# Sequence variants of a nanobody designed against a RelE/ParE family toxin

Target, a type II toxin-antitoxin system RelE/ParE family toxin: MVSKLIITTDAEQDLDSIYDYILNHFLSPQAAENTMSNIKLGIKRILDIPEIGINVSERVGREFPAEQKLRMLIVGSYLVFYIIDAQTAVILRVTHQKRDWISLFK

Starting nanobody, numbered sequentially along the chain: QLQLVESGGGLVQAGGSMRLSCAASGSISFKRMGWHRQAPGKQRELVAAINAFEAKYDDSVKGRFTISRDNTKNTVYLQMNSLKVEDTAVYYCARIRETLGGETYYWGQGTQVTVSS

Folding the sequences together gives this model.
């Protein structure tokens, strides 16, 4: 049961970059916030059902020693990468699904 | 670093209302933001905090104060109702970064709220 949420500095920077990209592309703070709201709903699902995300090692057939039990949740065009550490959900990265995201993890 | 500028403070009579604003220099959508206050000779204390999902309040202000945010304007608000003389303090907007090792705070410069009887 998850009782705590941490969004890492890297994940915050990812989210800020997504926000700024959408804002500059659509010139609309509302369009950027709509995307943020969808990602927030995804994170709520992680808090409610911590194992909802895909096990990344099983999906790609590779171990990630630095991020044990790395999971990802698909939220529209974005991937939310996280781990569960005890009762804490830690959001590690948020990327566009077409980005070379495997290179972000070791 | 996110810059924070508070406004809206001033003099108000007990029982009155006041709204504080905190303008941020960038997106606050996934950031935990808070209002703290410091009365003369006392330690700075949390009044209210808001993250992406929920708000929390100190017991002394529950039912009287409301924290809110407008993410499209990068602004956090504190609506203060039924003000008491004991609410007199400098009110600081804060960005609160929570890590596995604890919390760190990034402060605005503060705005004075004075409640007269």
């Amino acid at each position: 049961m998850v009782s705590k949420l941490i969004i890492t500095t890297d994940a915050e920077q990812d989210l800020d970059s997504i926000y700024d990209y959408i804002l500059n592309h659509f010139l609309s703070p509302q369009a950027a916030e709509n995307t943020m709201s969808n990602i927030k709903l995804g994170i709520k699902r992680i808090l409610d059902i911590p194992e909802i995300g895909i096990n990344v090692s099983e999906r790609v057939g590779r171990e990630f020693p630095a991020e044990q039990k790395l999971r990802m949740l698909i939220v529209g065009s974005y991937l939310v990468f996280y781990i569960i550490d005890a009762q804490t959900a830690v959001i590690l990265r948020v990327t566009h699904q077409k980005r070379d995201w495997i290179s972000l993890f070791k | 670093q996110l810059q924070l500028v508070e406004s809206g403070g001033g003099l108000v009579q007990a029982g009155g209302s006041m709204r504080l604003s905190c303008a941020a220099s960038g997106s606050i959508s996934f950031k935990r933001m808070g209002w703290h206050r410091q009365a003369p000779g006392k330690q700075r204390e949390l009044v209210a905090a808001i993250n992406a999902f929920e708000a929390k309040y100190d017991d002394s202000v529950k039912g009287r104060f409301t924290i809110s945010r407008d993410n499209t304007k990068n602004t956090v608000y504190l609506q203060m109702n039924s003000l008491k003389v004991e609410d007199t303090a400098v009110y600081y907007c804060a960005r609160i970064r929570e890590t596995l090792g604890g919390e760190t705070y990034y402060w605005g410069q503060g705005t004075q709220v004075t409640v007269s009887s």

All structures and outcomes described here are computational predictions, untested by experiment.

## 1. Phenylalanine 53 to alanine

In the starting binder, the initial parent sequence, Phe53 of CDR2 rests against target Leu5, Lys40, Ile43 and Lys44. In silico, the alanine variant's affinity falls far below the parent's. The binder can no longer be placed reliably on the target, probably because a methyl group cannot cover the nonpolar surface that the ring buries.

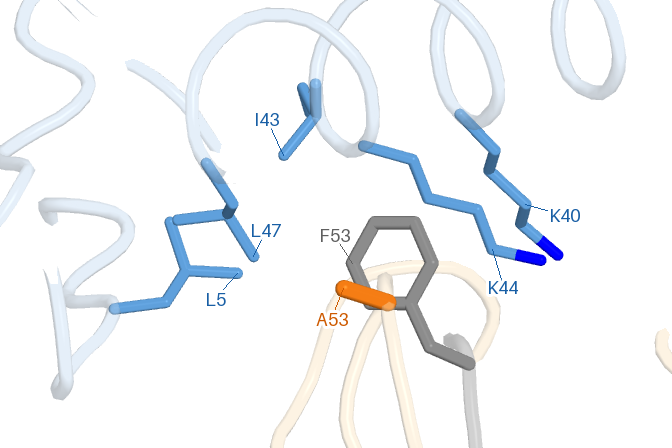
Phenylalanine 53 (gray) to alanine (orange), with target Leu5, Lys40, Ile43, Lys44 and Leu47 (blue). Throughout, dashed lines are the polar contacts of just the one model drawn; only those that persist from model to model count as bonds in the text.

## 2. Leucine 100 to valine

Leu100, in the binder's CDR3, contacts Ile6 on a target strand. With valine here, the modelled complex appears about as stable as the parent's. The shorter side chain has no consistent contact, and binder Glu98 loses its salt bridge to target Lys4, suggesting that neither interaction contributes much.

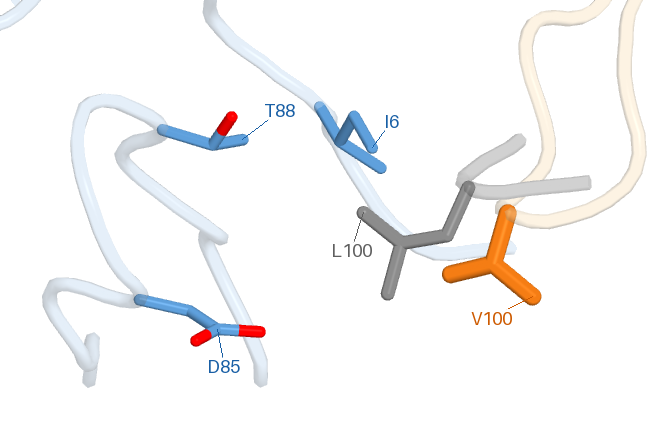
Leucine 100 to valine, with target Ile6, Asp85 and Thr88.

## 3. Serine 27 to phenylalanine and glutamate 98 to tryptophan

Binder Ser27 (CDR1) lies against target Tyr19, while binder Glu98 (CDR3) contacts target Lys4 and forms a salt bridge with it. Predicted binding of the double variant is severely impaired. No reliable binding orientation emerges. Either bulky ring might be hard to accommodate, but their effects cannot be separated.

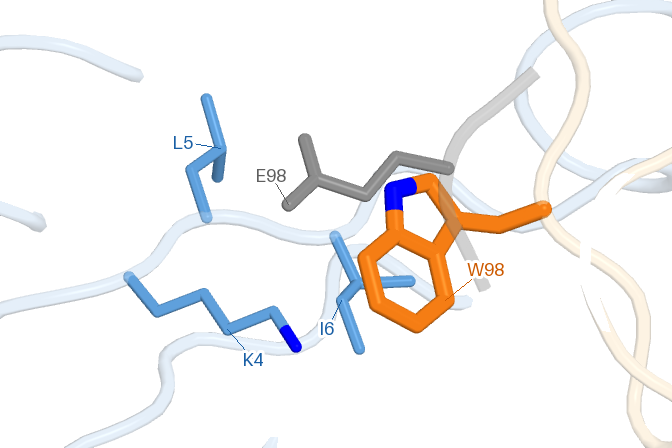
Glutamate 98 to tryptophan, with target Lys4, Leu5 and Ile6.

## 4. Arginine 97 to proline

Arg97, in CDR3, makes a hydrogen bond to target Thr9 and a salt bridge to target Glu12. Compared with the parent sequence, proline produces looser predicted binding. Pro97 keeps neither contact. Binder Glu103 picks up a hydrogen bond to Thr9 but approaches the like-charged Glu12, and binder Ser29 and Glu98 lose their polar links to target Lys40 and Lys4, respectively. Changes this widespread suggest that proline's constrained backbone distorts the loop.

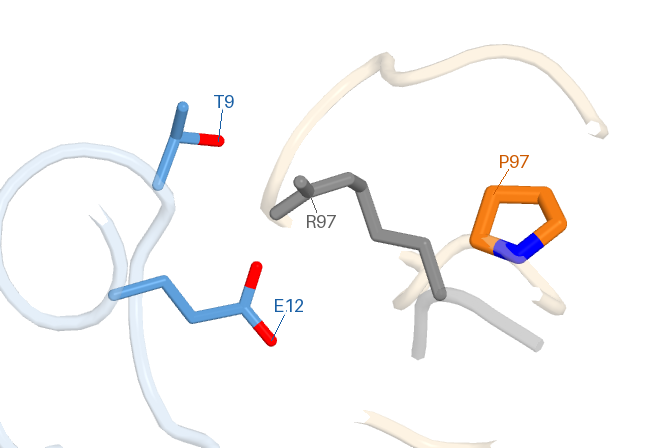
Arginine 97 to proline, with target Thr9 and Glu12.

## 5. Arginine 95 to lysine

Arg95, also in CDR3, forms another salt bridge with target Glu12. Taken on its own, the edit to lysine appears roughly binding-neutral in the model. Lys95 preserves the bridge, so either positive side chain seems adequate. Binder Ser29 loses its hydrogen bonds to target Lys40 at no evident cost.

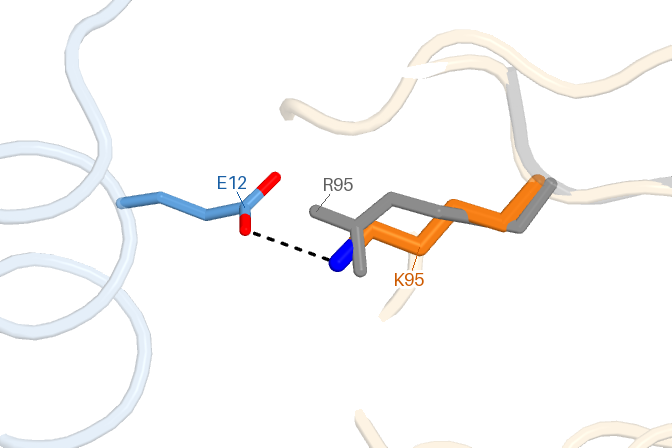
Arginine 95 to lysine, with target Glu12.

## 6. Serine 29 to phenylalanine

Ser29, in CDR1, faces a target helix, where it hydrogen-bonds to Glu33 and Lys40 and touches Met36. Applied to this binder, phenylalanine is predicted to benefit binding. Phe29 trades the hydrogen bonds for packing against Met36 and Lys40. Elsewhere in the binder, Ala52 exchanges its packing against target Lys40 for a backbone hydrogen bond, Leu100 reaches target Thr88, and Asn71 releases target Glu33. Covering the methionine and the lysine's hydrocarbon stem is probably worth more than polar bonds that compete with water. This variant becomes the parent sequence.

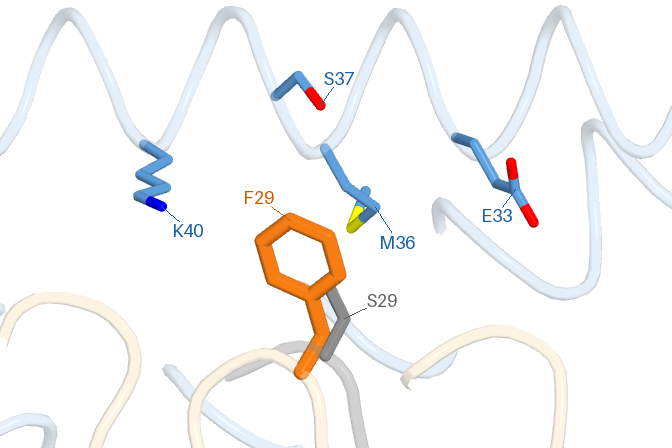
Serine 29 to phenylalanine, with target Glu33, Met36, Ser37 and Lys40.

## 7. Alanine 52 to isoleucine

Ala52, in CDR2, now engages target Lys40 through a backbone hydrogen bond. The isoleucine variant's computed affinity is on par with the parent's. Ile52 keeps the bond and adds contacts with target Leu5 and Ile43, while binder Phe53 reaches target Leu47. The contacts do not explain why this extra packing brings no gain, and alanine is retained.

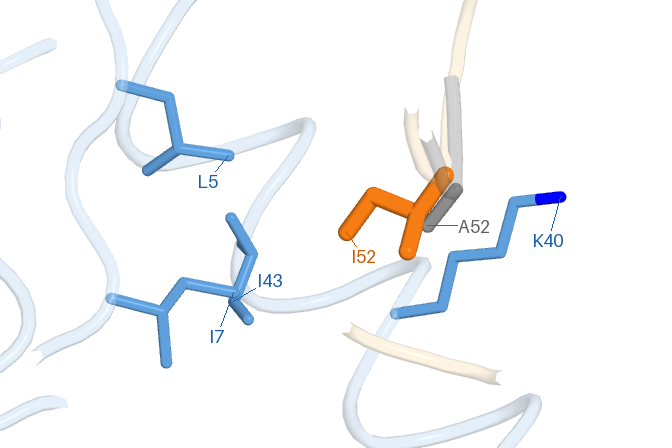
Alanine 52 to isoleucine, with target Leu5, Ile7, Lys40 and Ile43.

## 8. Arginine 97 to leucine

Binder Arg97 lies against target Thr9, hydrogen-bonds to it and pairs with target Glu12. Carrying leucine instead, the predicted complex appears about as stable as the parent's. Leu97 only grazes Thr9, so the arginine's polar bonds seem dispensable. This supports the inference that proline's penalty comes from backbone geometry more than from lost charge.

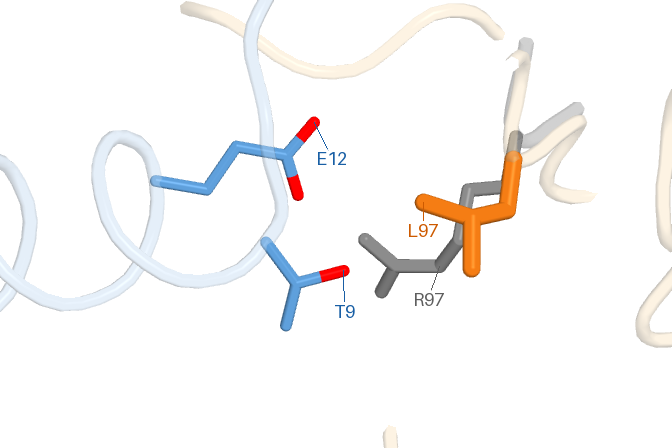
Arginine 97 to leucine, with target Thr9 and Glu12.

## 9. Arginine 97 to lysine

This edit keeps the positive charge of binder Arg97, the partner of target Thr9 and Glu12. Modelled binding is essentially unchanged. Lys97 reproduces both the hydrogen bond and the salt bridge yet fares much as leucine does, perhaps because these bonds only repay the cost of stripping water from the charged groups.

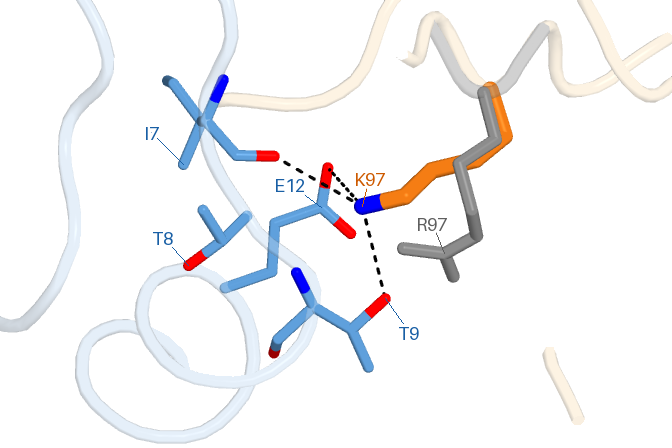
Arginine 97 to lysine, with target Ile7, Thr8, Thr9 and Glu12.

## 10. Asparagine 51 to aspartate and alanine 52 to isoleucine

In CDR2, Asn51 has no persistent target contact, and Ala52 has its backbone hydrogen bond to target Lys40. Together, the edits produce predicted binding about equivalent to the parent's. Asp51 remains unengaged, Ile52 keeps the bond, and binder Phe53 gains target Leu47 while losing Leu5. A bond made through the backbone plausibly tolerates either side chain at position 52.

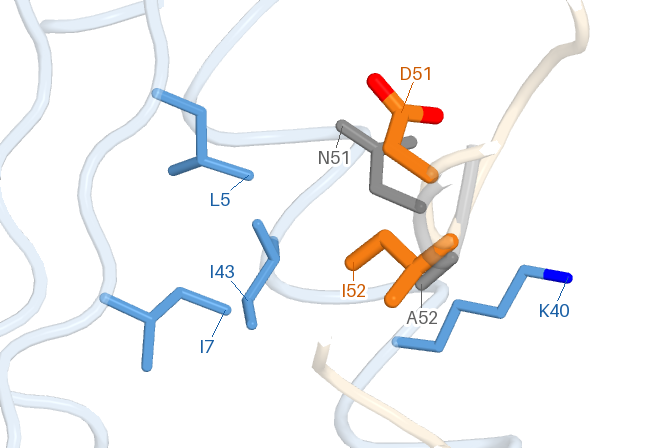
Asparagine 51 to aspartate and alanine 52 to isoleucine, with target Leu5, Ile7, Lys40 and Ile43.

## 11. Phenylalanine 29 to tyrosine

Binder Phe29 covers target Met36 and Lys40, and tyrosine adds a hydroxyl to its ring. By itself, the edit appears about neutral for computed binding. Tyr29 retains both contacts and extends to target Glu33. The shared ring probably supplies the useful packing, with little added by the hydroxyl.

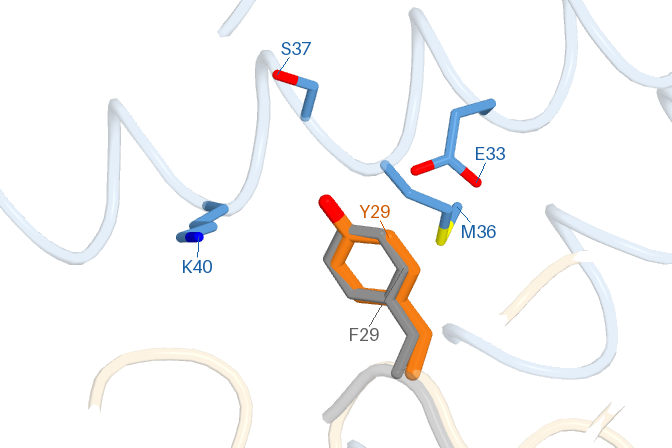
Phenylalanine 29 to tyrosine, with target Glu33, Met36, Ser37 and Lys40.

## 12. Phenylalanine 29 to methionine

Here a flexible nonpolar chain replaces the binder ring that lies over target Met36 and Lys40. The edit is predicted to be roughly neutral for binding the target. Met29 contacts only Met36, and binder Phe53 gains target Leu47. Position 29 apparently needs hydrophobic reach toward Met36 more than aromatic character.

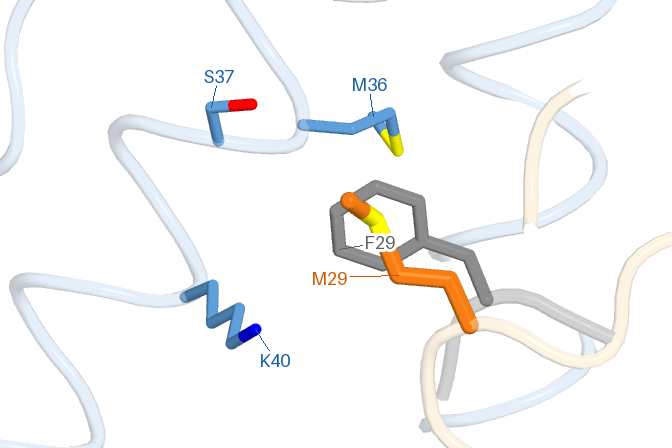
Phenylalanine 29 to methionine, with target Met36, Ser37 and Lys40.

## 13. Phenylalanine 29 to proline

Binder Phe29, in contact with target Met36 and Lys40, gives way to a residue whose side chain closes onto its own backbone. In silico, affinity declines sharply relative to the parent sequence. Pro29 misses Met36 and merely brushes Lys40. Binder Ala52 reverts from hydrogen bonding to packing against Lys40, and binder Leu100 loses target Thr88. Proline is probably too short to cover the helix and may also bend CDR1 unfavorably.

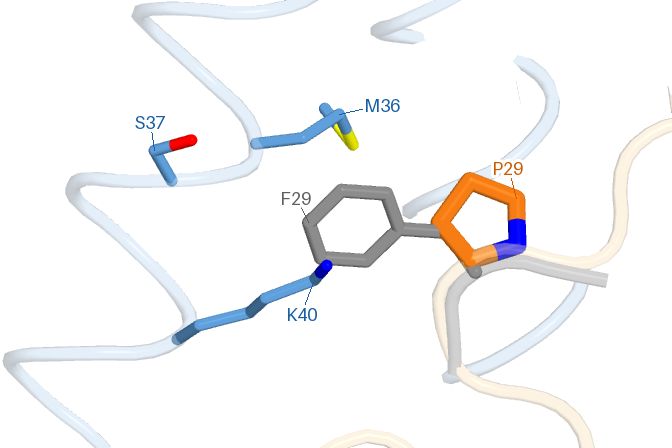
Phenylalanine 29 to proline, with target Met36, Ser37 and Lys40.

## 14. Serine 27 to isoleucine and arginine 32 to valine

In the current parent's CDR1, Ser27 makes only marginal contact with target Asp16, and Arg32 has no regular partner on the target. Compared with that parent, the two edits produce tighter predicted binding. Ile27 settles against Asp16 and Tyr19 on a target helix, Val32 remains unengaged, and binder Phe53 gains target Leu47. Nonpolar packing against the tyrosine ring is a plausible cause, although an indirect effect of Val32 cannot be excluded. Both edits pass into the parent sequence.

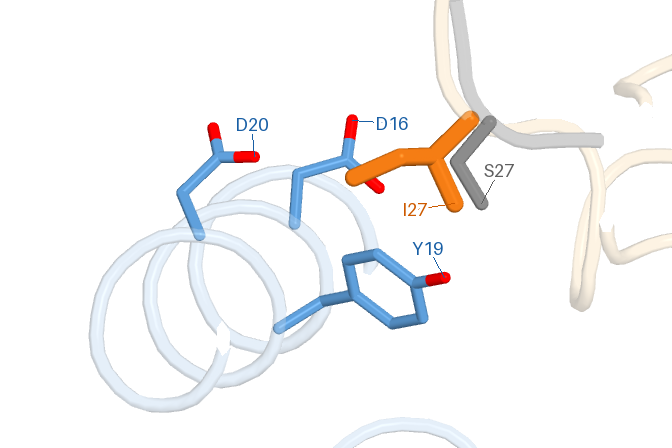
Serine 27 to isoleucine, with target Asp16, Tyr19 and Asp20.

## 15. Alanine 52 to isoleucine

Binder Ala52 still makes its backbone hydrogen bond to target Lys40 when Ile27 and Val32 are present. Taken alone in this background, isoleucine appears to leave modelled binding about the same. Ile52 maintains the bond and touches target Leu5, again suggesting that bulk here is tolerated without being useful.

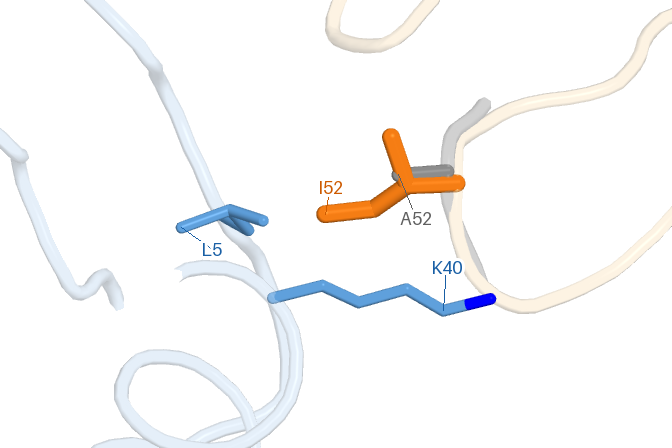
Alanine 52 to isoleucine, with target Leu5 and Lys40.

## 16. Arginine 97 to tyrosine

In the parent sequence, binder Arg97 retains its packing and hydrogen bond with target Thr9 and its salt bridge with target Glu12. Tyrosine is predicted to be beneficial for binding. Tyr97 only skims Thr9, so its own contacts do not explain the gain. Binder Leu100 now reaches target Val90, while framework Thr72 leaves target Glu33. The ring may help position CDR3 against the target's strands. Tyr97 is carried forward.

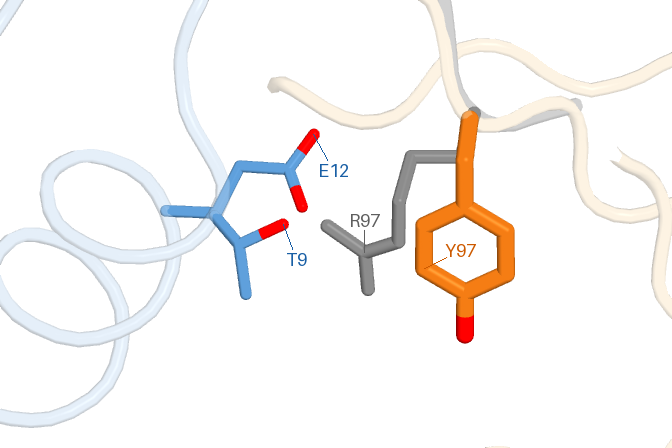
Arginine 97 to tyrosine, with target Thr9 and Glu12.

## 17. Isoleucine 27 to serine and tyrosine 97 to lysine

Binder Ile27 sits against target Asp16 and Tyr19, and binder Tyr97 lightly touches target Thr9. With serine and lysine in their places, the modelled complex appears far less stable than the parent's. Ser27 loses Tyr19 and scarcely reaches Asp16, while Lys97 hydrogen-bonds to Thr9 without bridging to target Glu12. Lost packing at position 27 and removal of the ring at 97 may both contribute, in unknown proportions.

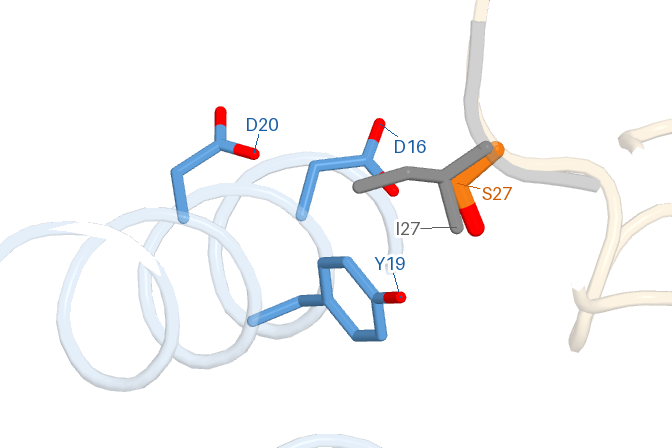
Isoleucine 27 to serine, with target Asp16, Tyr19 and Asp20.

## 18. Lysine 56 to threonine

Lys56, in CDR2, makes no sustained contact with the target. The threonine variant's predicted binding is effectively unchanged. Thr56 makes none either, so the position probably lies too far from the target for this change in size and charge to matter.

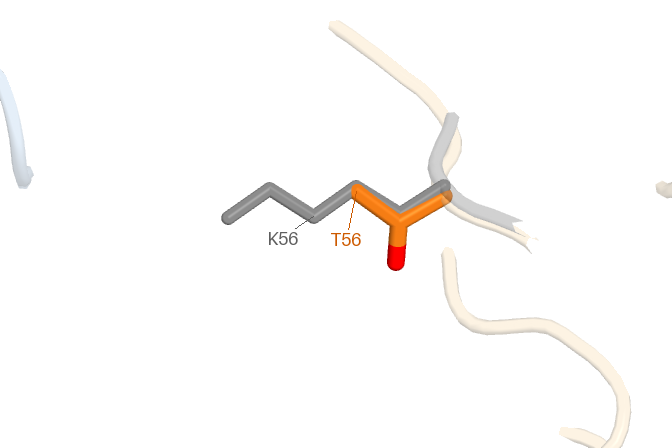
Lysine 56 to threonine, with no target residue near enough to be drawn.

## 19. Phenylalanine 53 to alanine

Binder Phe53 now spans target Leu5, Lys40, Ile43, Lys44 and Leu47. Relative to the parent sequence, alanine produces much looser predicted binding. Ala53 makes only glancing contact with Leu5, Lys44 and Leu47, and binder Ala52 loses its backbone hydrogen bond to Lys40. The ring seems to anchor CDR2, and the edits accumulated in the other loops do not compensate for its removal.

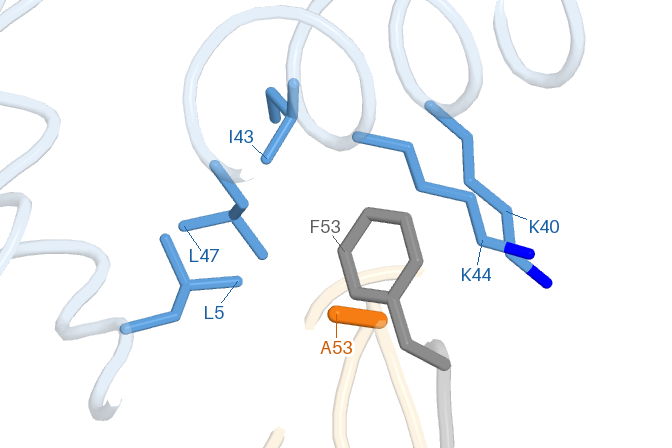
Phenylalanine 53 to alanine, with target Leu5, Lys40, Ile43, Lys44 and Leu47.

## What the predictions favor

The best design overall is variant 16, which carries serine 27 to isoleucine, serine 29 to phenylalanine, arginine 32 to valine and arginine 97 to tyrosine. Its interface is modelled with confidence, and it is predicted to bind far better than the starting nanobody.

Its sequence: QLQLVESGGGLVQAGGSMRLSCAASGIIFFKVMGWHRQAPGKQRELVAAINAFEAKYDDSVKGRFTISRDNTKNTVYLQMNSLKVEDTAVYYCARIYETLGGETYYWGQGTQVTVSS

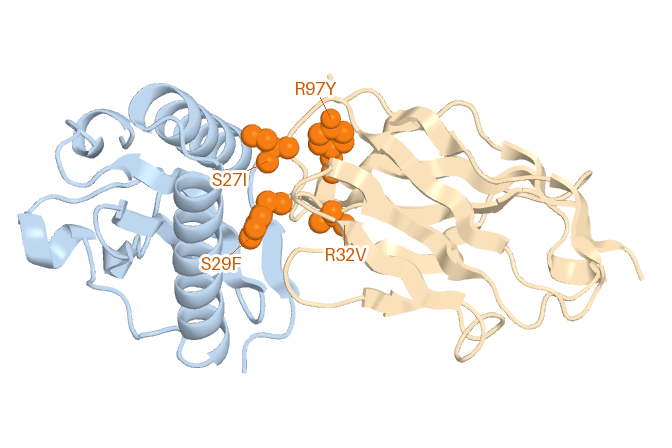
The whole final complex, with the target in pale blue, the binder in pale orange and the side chains that differ from the start as orange spheres.

The predictions favor large hydrophobic side chains along the target helix that bears Met36, Lys40 and Ile43. Binder Phe53 has the clearest support, since alanine is very costly in both backgrounds. At binder position 29, phenylalanine, tyrosine and methionine serve about equally, and all reach target Met36. Binder Phe30 contacts target Ile7, Leu15, Met36, Ile39, Lys40 and Ile43 and is probably another anchor, although no variant tests it. Isoleucine at binder position 27 extends the nonpolar surface to target Tyr19, but its support comes only from paired edits.

Around this core, the favored design keeps positive charges opposite acidic residues, pairing binder Lys31 with target Asp16 and binder Arg95 with target Glu12. Lysine serves equally at position 95. Binder position 52 supplies a backbone hydrogen bond to target Lys40 as either alanine or isoleucine. At binder position 97, charge appears unnecessary and tyrosine is preferred, possibly for an indirect effect on CDR3. Binder Leu100 meets target Ile6, Thr88 and Val90, though valine is tolerated in the starting sequence.

The predictions disfavor truncating Phe53 and placing proline at binder position 29 or 97. They also disfavor combining Phe27 with Trp98, or Ser27 with Lys97 in place of Ile27 and Tyr97. An added contact or salt bridge does not by itself imply tighter predicted binding, and the safer priority is to keep the target's nonpolar helical face well covered.